# Substitutions in a nanobody against tubulin-specific chaperone A

The starting nanobody sits with its CDR2 loop paired against the target's N-terminal strand, while CDR1, CDR3 and framework side chains cover neighbouring helices. The target is tubulin-specific chaperone A from Percomorphaceae.

Target: MREAVHSGLCLSLPLTTIRLLPVVERRLAKEESTYKTEAKEQEEKIERMKAEAGDEYVIKKQMEVLQESKMMIHDSHRRLVTAHSALVQILETEEDLNESEEYKEAKNILDSLKSVM

Starting binder: DVQLVESGGGLVQPGGSLRLSCAASGRIIRTLFMGWFRQAPGKEREFVVAIVDGIIIDDAVSLEGRFTISRDNAKNTVYLQINSLRPEDTAVYYCASPGRVLNPDGSGSTFRHYWGQGTLVTVSS

Modelled complex:
């Protein structure tokens, strides 16, 4: 799993952290949302198969896929909460950097994702 | 107290490969990321690649996919595999990590940023 950033990052470690954590947080939020959508679609598919008296073996296999998606939702959310908490703390620790573009962008991403915590 | 120790640097010819290691020791708290920076002679230190909670973040365009990071959680060690080495890769390579340290007075915790001592990679014909 790989995320790209712009070349030429000649930054202190605090500024690098402030630039990188929002990328991770945004990625984890997207992963959680994707798994939630997959789980919902899978639930609807299973209900249609049951209503149409579908093959019980196929239904069982689809329920296994659904459980995997639900586990991934929980995993992604736990990781998101950890990344979010870390971003809050680094921004509080490095308040002297608040005029940098990295800090401002990180703050915007932090605020935009607060509702999904 | 966290200590980062890099190893694996050396002299190699263009086209060669090296694997750098960064071992974390001391008061080891789950770190947010482990990353590699480099500083070539006469240049500022620049970011190379990091692994953050299993997510690899790099500048793949500039590095052309030649740098690969991996982590051995059991050993608290990250590795940087550098392939197809070029003279412009000559630099001191530093391992770095943010970490959380509990305040001695019990008032919470503070982020600190840790650097290793660096390991020199020299690429010359």
């Amino acid at each position: 799993m790989r995320e790209a950033v712009h070349s030429g990052l000649c930054l202190s470690l605090p500024l690098t952290t402030i630039r990188l954590l929002p990328v991770v947080e945004r990625r984890l939020a997207k992963e959680e949302s994707t798994y939630k959508t997959e789980a919902k679609e899978q639930e609807e598919k299973i209900e249609r198969m049951k209503a149409e008296a579908g093959d019980e073996y196929v239904i069982k296999k689809q329920m296994e896929v659904l459980q995997e998606s639900k586990m991934m939702i929980h995993d992604s959310h736990r990781r998101l909460v950890t990344a979010h908490s870390a971003l809050v703390q680094i921004l509080e620790t490095e308040e002297d950097l608040n005029e940098s573009e990295e800090y401002k962008e990180a703050k915007n991403i932090l605020d935009s994702l607060k509702s999904v915590m | 107290d966290v200590q980062l120790v890099e190893s694996g640097g050396g002299l190699v010819q263009p086209g060669g490969s090296l694997r750098l290691s960064c071992a974390a020791s001391g008061r080891i708290i789950r770190t947010l990321f482990m990353g590699w920076f480099r500083q070539a002679p006469g240049k500022e230190r620049e970011f190379v690649v990091a692994i953050v909670d299993g997510i690899i973040i790099d500048d793949a365009v500039s590095l052309e996919g030649r740098f690969t990071i991996s982590r051995d959680n059991a050993k608290n060690t990250v590795y940087l595999q550098i392939n197809s080495l070029r003279p412009e890769d000559t630099a001191v390579y530093y391992c770095a990590s943010p970490g959380r340290v509990l305040n001695p007075d019990g008032s919470g915790s503070t982020f600190r940023h840790y650097w290793g001592q660096g390991t020199l990679v020299t690429v010359s014909s």

Numbering is sequential along each chain. All structures and outcomes are predictions, not measurements.

## Step 1: D53A and F111Y

Problem: Binder Asp53 forms a salt bridge with target Arg79, and binder Phe111 rests on target Ala86, Gln89 and Ile90. What do alanine and tyrosine do here?

Solution: The design ranks far higher and becomes the running best. Ala53 loses the salt bridge but keeps a backbone hydrogen bond to Arg79, and Tyr111 covers the same patch. These contacts do not explain the gain.

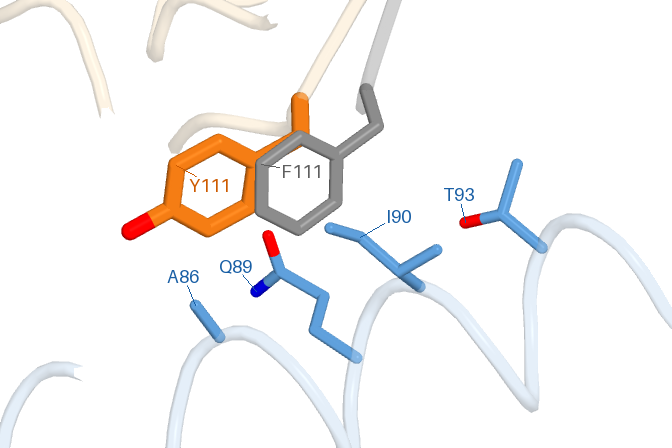
F111Y beside target Ala86, Gln89 and Ile90, with the old side chain gray, the new one orange and target residues blue. Dashes in these pictures mark polar contacts in a single prediction; the text follows the consensus of the predictions, so the two can differ.

## Step 2: I56K and Y114I

Problem: Binder Ile56 lies against target Arg2, while binder Tyr114 grazes target Leu13. How do lysine and isoleucine compare?

Solution: The pair ranks lower. Lys56 keeps the backbone bonds to target Met1 and Glu3 but leaves Arg2, perhaps through charge repulsion. Binder His113 also loses its hydrogen bond to target Thr17.

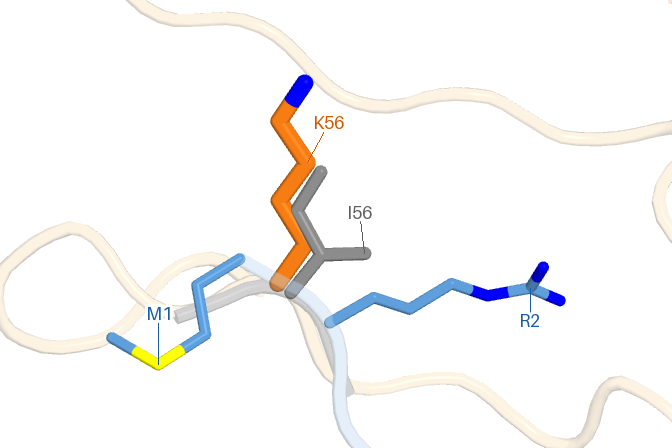
I56K near target Met1 and Arg2.

## Step 3: I55F and I56E

Problem: Binder Ile55 touches target Met1, Glu3, Val24, Arg27 and Leu28, and binder Ile56 pairs with the strand. What follows from phenylalanine and glutamate?

Solution: Predicted binding is far weaker. Phe55 keeps only the helix contacts and Glu56 has no stable partner, suggesting that the strand pairing loosens.

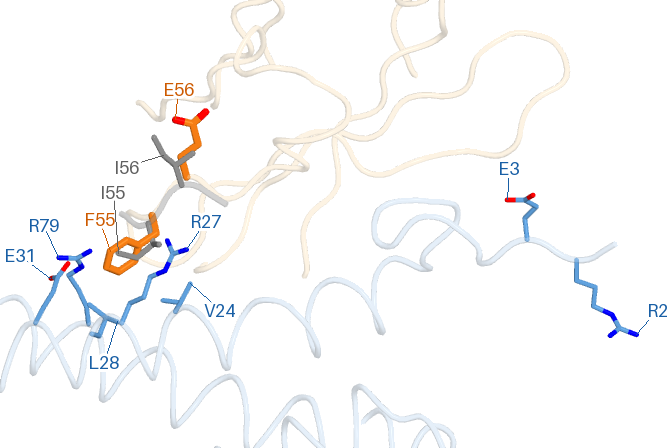
I55F and I56E with target Arg2, Val24, Arg27 and Leu28.

## Step 4: L32I and T110V

Problem: Binder Leu32 meets target Leu21 and Ala86, and binder Thr110 skims target Thr93. Do isoleucine and valine matter?

Solution: The ranking hardly moves, and neither is kept. Ile32 touches target Thr82, Ala83 and Ala86, apparently an even trade, while Val110 stays peripheral.

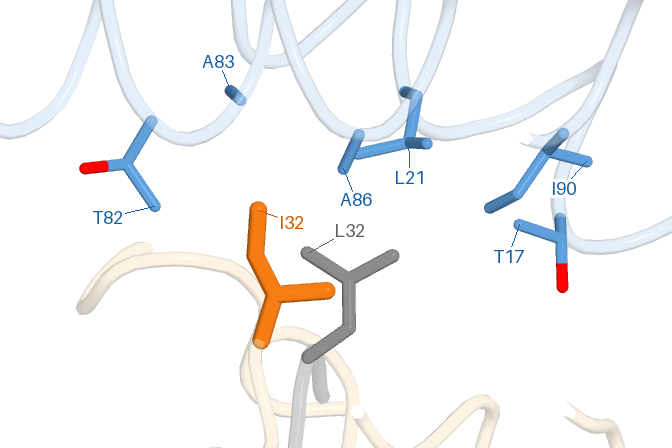
L32I among target Leu21, Thr82, Ala83 and Ala86.

## Step 5: R30L and D59Q

Problem: Binder Arg30 brushes target Thr82, and binder Asp59 hydrogen-bonds to target Ser7. How do leucine and glutamine fare?

Solution: They come out behind in the prediction. Leu30 makes no lasting contact, and Gln59 only grazes the Ser7 loop, perhaps being too long to bond there.

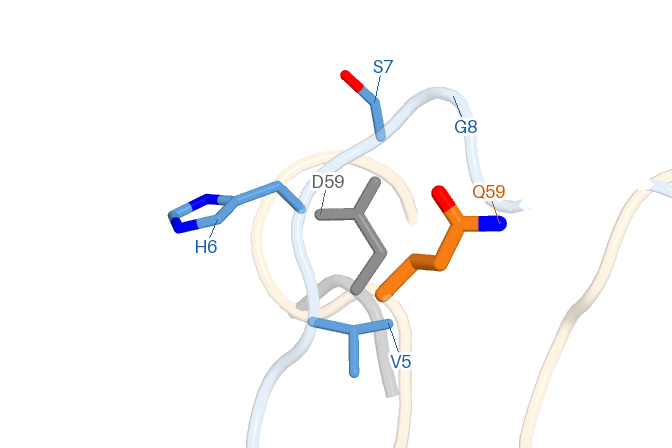
D59Q beside target Val5, His6, Ser7 and Gly8.

## Step 6: L32F and A96K

Problem: Binder Leu32 contacts target Leu21 and Ala86, and binder Ala96 sits against target Leu13. What happens with phenylalanine and lysine?

Solution: Predicted affinity falls sharply, and the binder cannot be placed reliably. A long, charged side chain may suit hydrophobic Leu13 poorly, though the added ring could also crowd the interface.

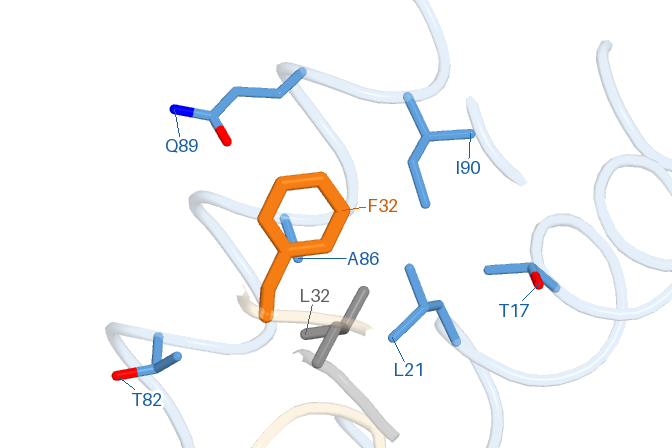
L32F near target Leu21 and Ala86.

## Step 7: V52Y and D59Y

Problem: Binder Val52 touches target Val24, and binder Asp59 bonds to target Ser7. What if both become tyrosine?

Solution: The design ranks far worse. Its placement is too uncertain to read contacts from, but two large rings may not fit.

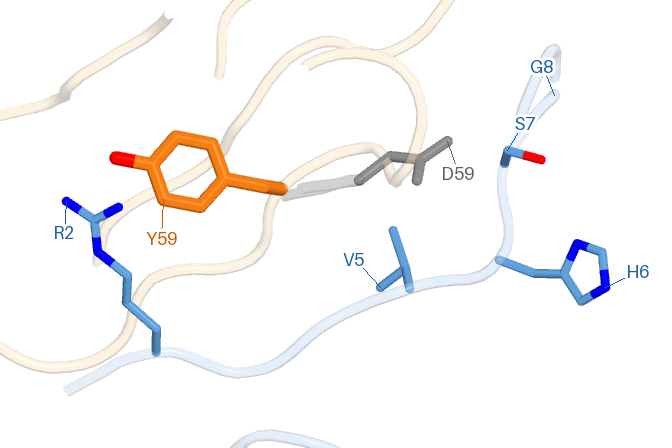
D59Y laid onto the earlier pose, near target His6 and Ser7.

## Step 8: G54Y and D58L

Problem: Binder Gly54 skims target Met1 and Arg79, while binder Asp58 shares backbone bonds with target Glu3 and Val5. What do tyrosine and leucine change?

Solution: Predicted binding is much weaker. The binder sits differently, with Tyr54 lacking a regular partner and Leu58 touching Val5 without those bonds. Replacing flexible glycine may strain CDR2.

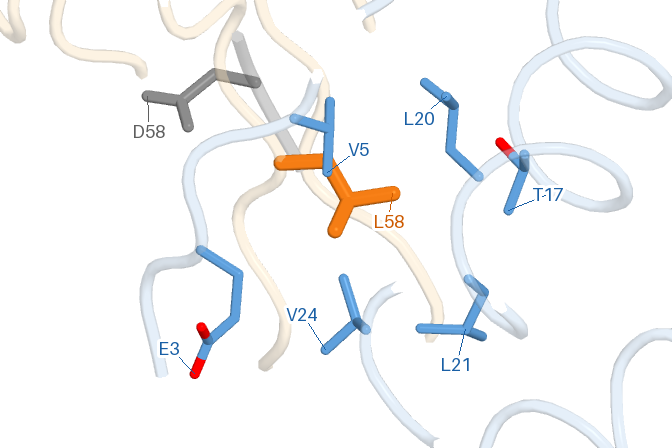
D58L near target Glu3 and Val5, with the old binder laid onto the new pose.

## Step 9: F33L and H113Y

Problem: Binder Phe33 covers target Thr17 and Leu20. Binder His113 touches target Leu13 and Pro14 and bonds to Thr17. Where do leucine and tyrosine rank?

Solution: They rank far lower. In a different pose, Leu33 meets Leu13, Pro14 and Thr17, while Tyr113 bonds to target Glu94. Tyrosine may be too long for histidine's site.

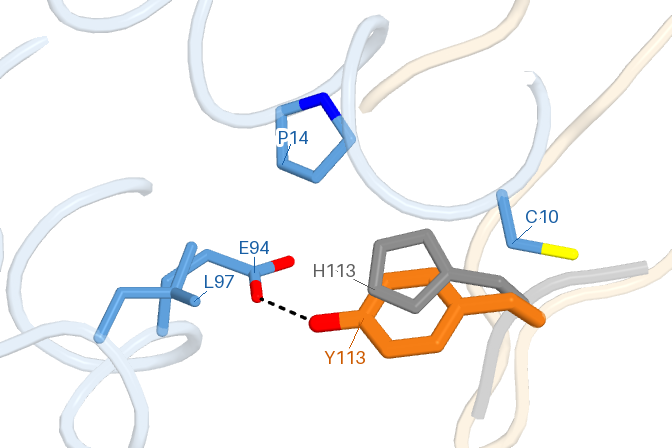
H113Y near target Pro14 and Glu94, with the old binder laid onto the new pose.

## Step 10: A53P and Y111S

Problem: Binder Ala53 bonds through its backbone to target Arg79, and binder Tyr111 covers target Ala86, Gln89 and Ile90. What about proline and serine?

Solution: The design comes out far behind in the prediction, with no dependable pose. Proline may distort CDR2, and serine probably cannot replace the ring's packing.

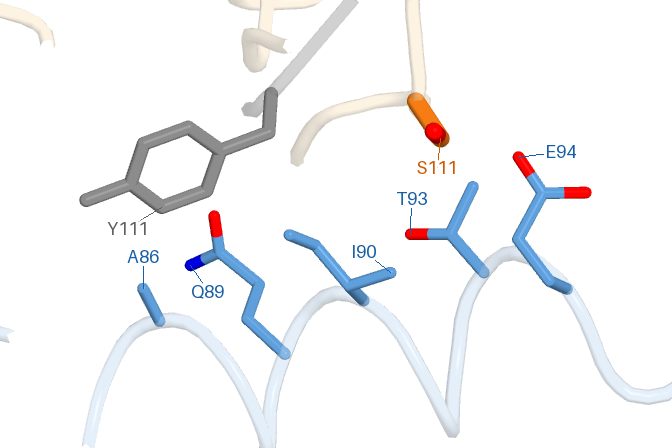
Y111S laid onto the earlier pose, near target Ala86, Gln89 and Ile90.

## Step 11: D58S and D59N

Problem: Binder Asp58 pairs with target Glu3 and Val5, and binder Asp59 bonds to target Ser7. What does removing both charges do?

Solution: Predicted binding is about the same, so the running best stands. Ser58 keeps the backbone bonds, while Asn59 merely brushes Val5 and Ser7. Neither the charges nor the Ser7 bond appear essential.

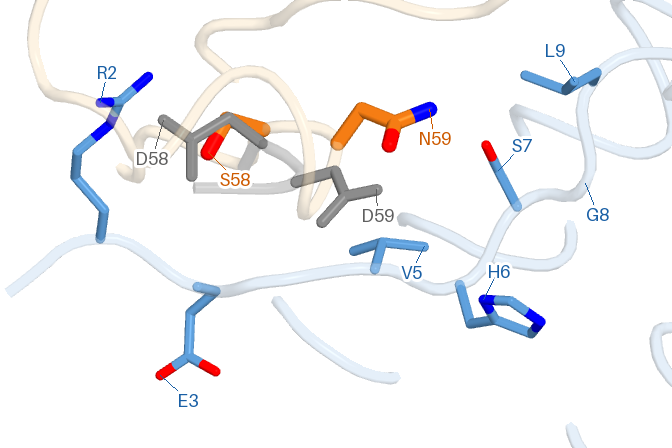
D58S and D59N beside target Glu3, Val5 and Ser7.

## Step 12: F33L and D58E

Problem: Binder Phe33 rests on target Thr17 and Leu20, and binder Asp58 pairs with the strand. How does leucine fare alongside glutamate?

Solution: The pair ranks about level and is not kept. The pose differs, with Leu33 on target Leu13, Pro14 and Thr17 and Glu58 lacking stable contact. The contacts do not explain why this is tolerated.

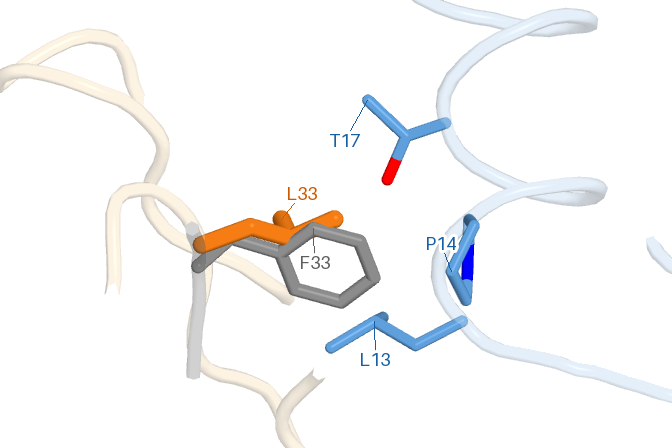
F33L near target Leu13, Pro14 and Thr17, with the old binder laid onto the new pose.

## Step 13: I56S and S109D

Problem: Binder Ile56 engages target Met1, Arg2 and Glu3, and binder Ser109 grazes target Gln89. What do serine and aspartate bring?

Solution: Predicted affinity falls steeply. Ser56 disengages, Asp109 stays marginal, and binder His113 loses its bond to target Thr17. Isoleucine's branched side chain probably supports the strand shape better than serine does.

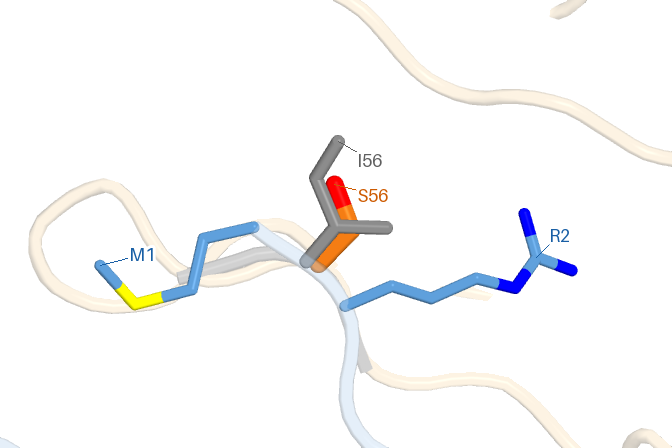
I56S near target Met1 and Arg2.

## Step 14: G54F and Y114P

Problem: Binder Gly54 lightly touches target Met1 and Arg79, as binder Tyr114 does target Leu13. How do phenylalanine and proline rank?

Solution: They rank far worse, and no reliable pose emerges. Both substitutions restrict the backbone, so altered loop shape is a plausible cause.

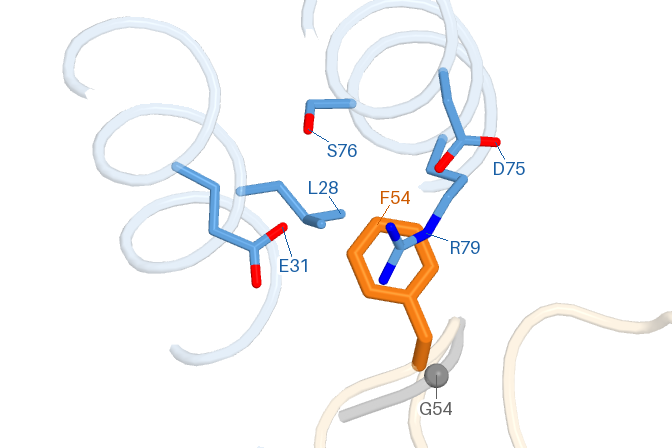
G54F laid onto the earlier pose, near target Leu28 and Arg79.

## Step 15: I55H and I57N

Problem: Binder Ile55 bridges the target's strand and helix, as binder Ile57 does through target Val5 and Leu20. What if both turn polar?

Solution: Predicted binding is far weaker. The binder shifts, with His55 hydrogen-bonding to target Glu31, Asp75 and Arg79, and Asn57 to target Arg27. These bonds apparently cannot replace the lost hydrophobic packing.

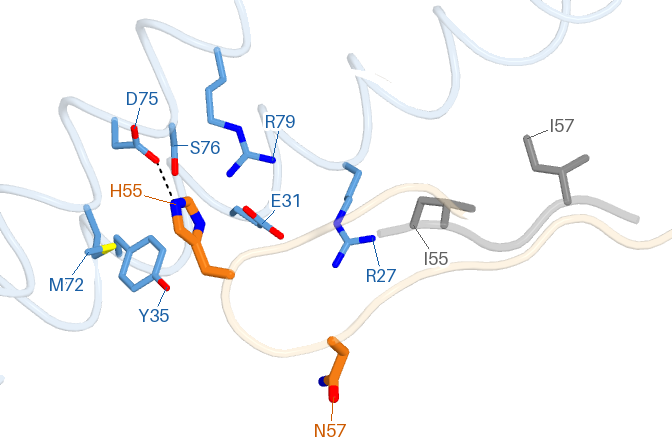
I55H and I57N near target Arg27, Glu31, Asp75 and Arg79, with the old binder laid onto the new pose.

## Step 16: R30N and H113L

Problem: Binder Arg30 skims target Thr82, and binder His113 bonds to target Thr17. What comes of asparagine and leucine?

Solution: The design ranks much lower. Asn30 has no lasting contact. Leu113 still touches target Leu13 and Pro14, but it and binder Phe33 both lose Thr17, a possible cause.

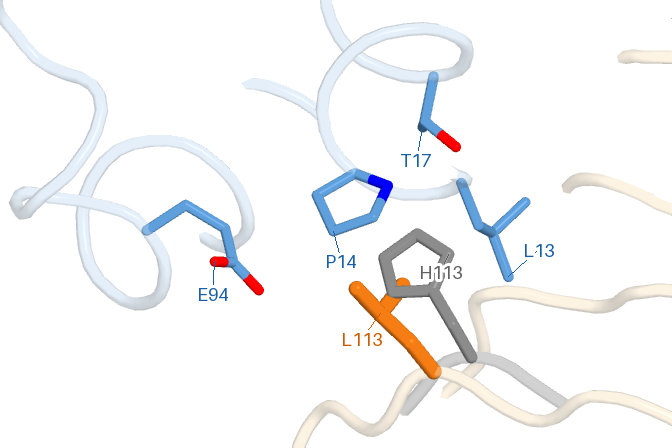
H113L beside target Leu13, Pro14 and Thr17.

## Step 17: V52F and I57L

Problem: Binder Val52 meets target Val24, and binder Ile57 meets target Val5 and Leu20. How do other hydrophobic shapes compare?

Solution: They come out far behind in the prediction. The binder repositions, taking both residues to target Thr17 and Leu21. As with tyrosine, a ring at position 52 may be too bulky.

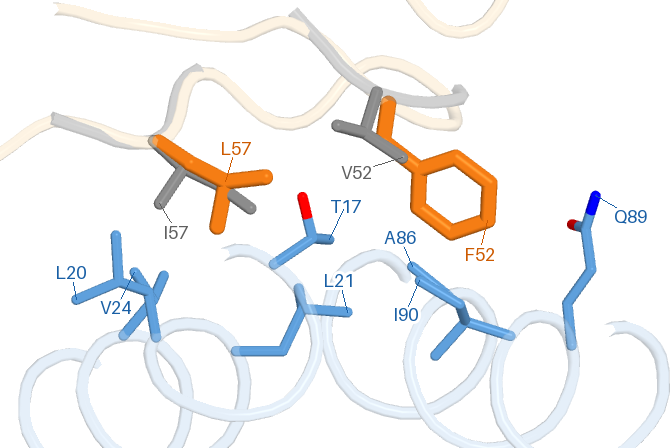
V52F and I57L near target Thr17, Leu20 and Leu21, with the old binder laid onto the new pose.

## Step 18: R30E and P98L

Problem: Binder Arg30 brushes target Thr82, and binder Pro98 just reaches target Thr17. What do glutamate and leucine do?

Solution: Predicted affinity rises, and both join the running best. Glu30 stays peripheral, while Leu98 nestles against target Thr17 and Ile90. Binder Tyr111 leaves Ile90 and gains a backbone bond to target Gln89. Leucine may fill a gap between helices, though its effect is not isolated.

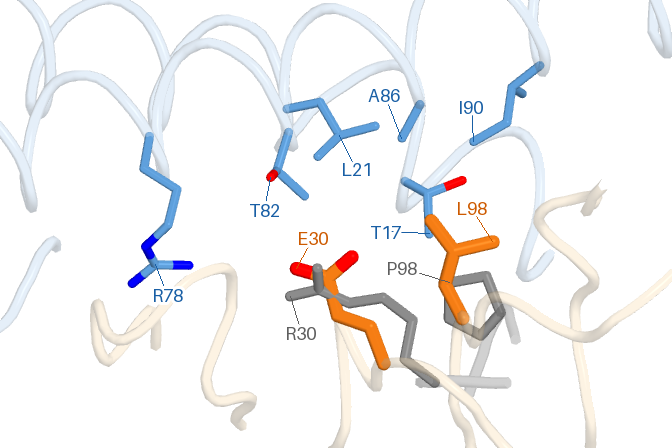
P98L and R30E with target Thr17, Thr82 and Ile90.

## What the target wants

The best design overall carries R30E, D53A, P98L and F111Y. It ranks far above the start, with a confidently predicted interface.

Final binder: DVQLVESGGGLVQPGGSLRLSCAASGRIIETLFMGWFRQAPGKEREFVVAIVAGIIIDDAVSLEGRFTISRDNAKNTVYLQINSLRPEDTAVYYCASLGRVLNPDGSGSTYRHYWGQGTLVTVSS

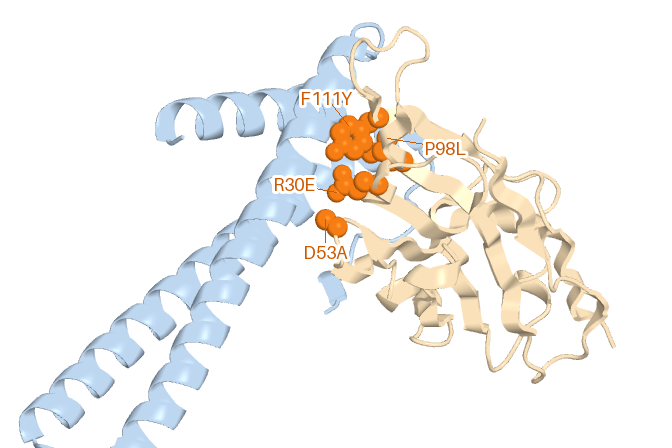
The final complex, with the target pale blue, the binder pale orange and substituted side chains as orange spheres.

Because substitutions come in pairs, preferences at single positions are inferences. The predictions favor CDR2 pairing with the target's N-terminal strand, with isoleucines at binder positions 55 to 57 and small residues at 52 to 54. They also favor hydrophobic cover for target Leu13 from binder Phe37, Ala96 and Trp115, and binder His113 bonding to target Thr17. Binder Leu98 suits the space between target Thr17 and Ile90, and an aromatic ring at binder position 111 suits target Ala86 and Gln89.

Binder positions 32, 33, 58 and 59 tolerate some modest changes. The predictions disfavor rings at 52 or 54, polar replacements at 55 to 57, and the pairs that put lysine at 96 or proline at 53 or 114.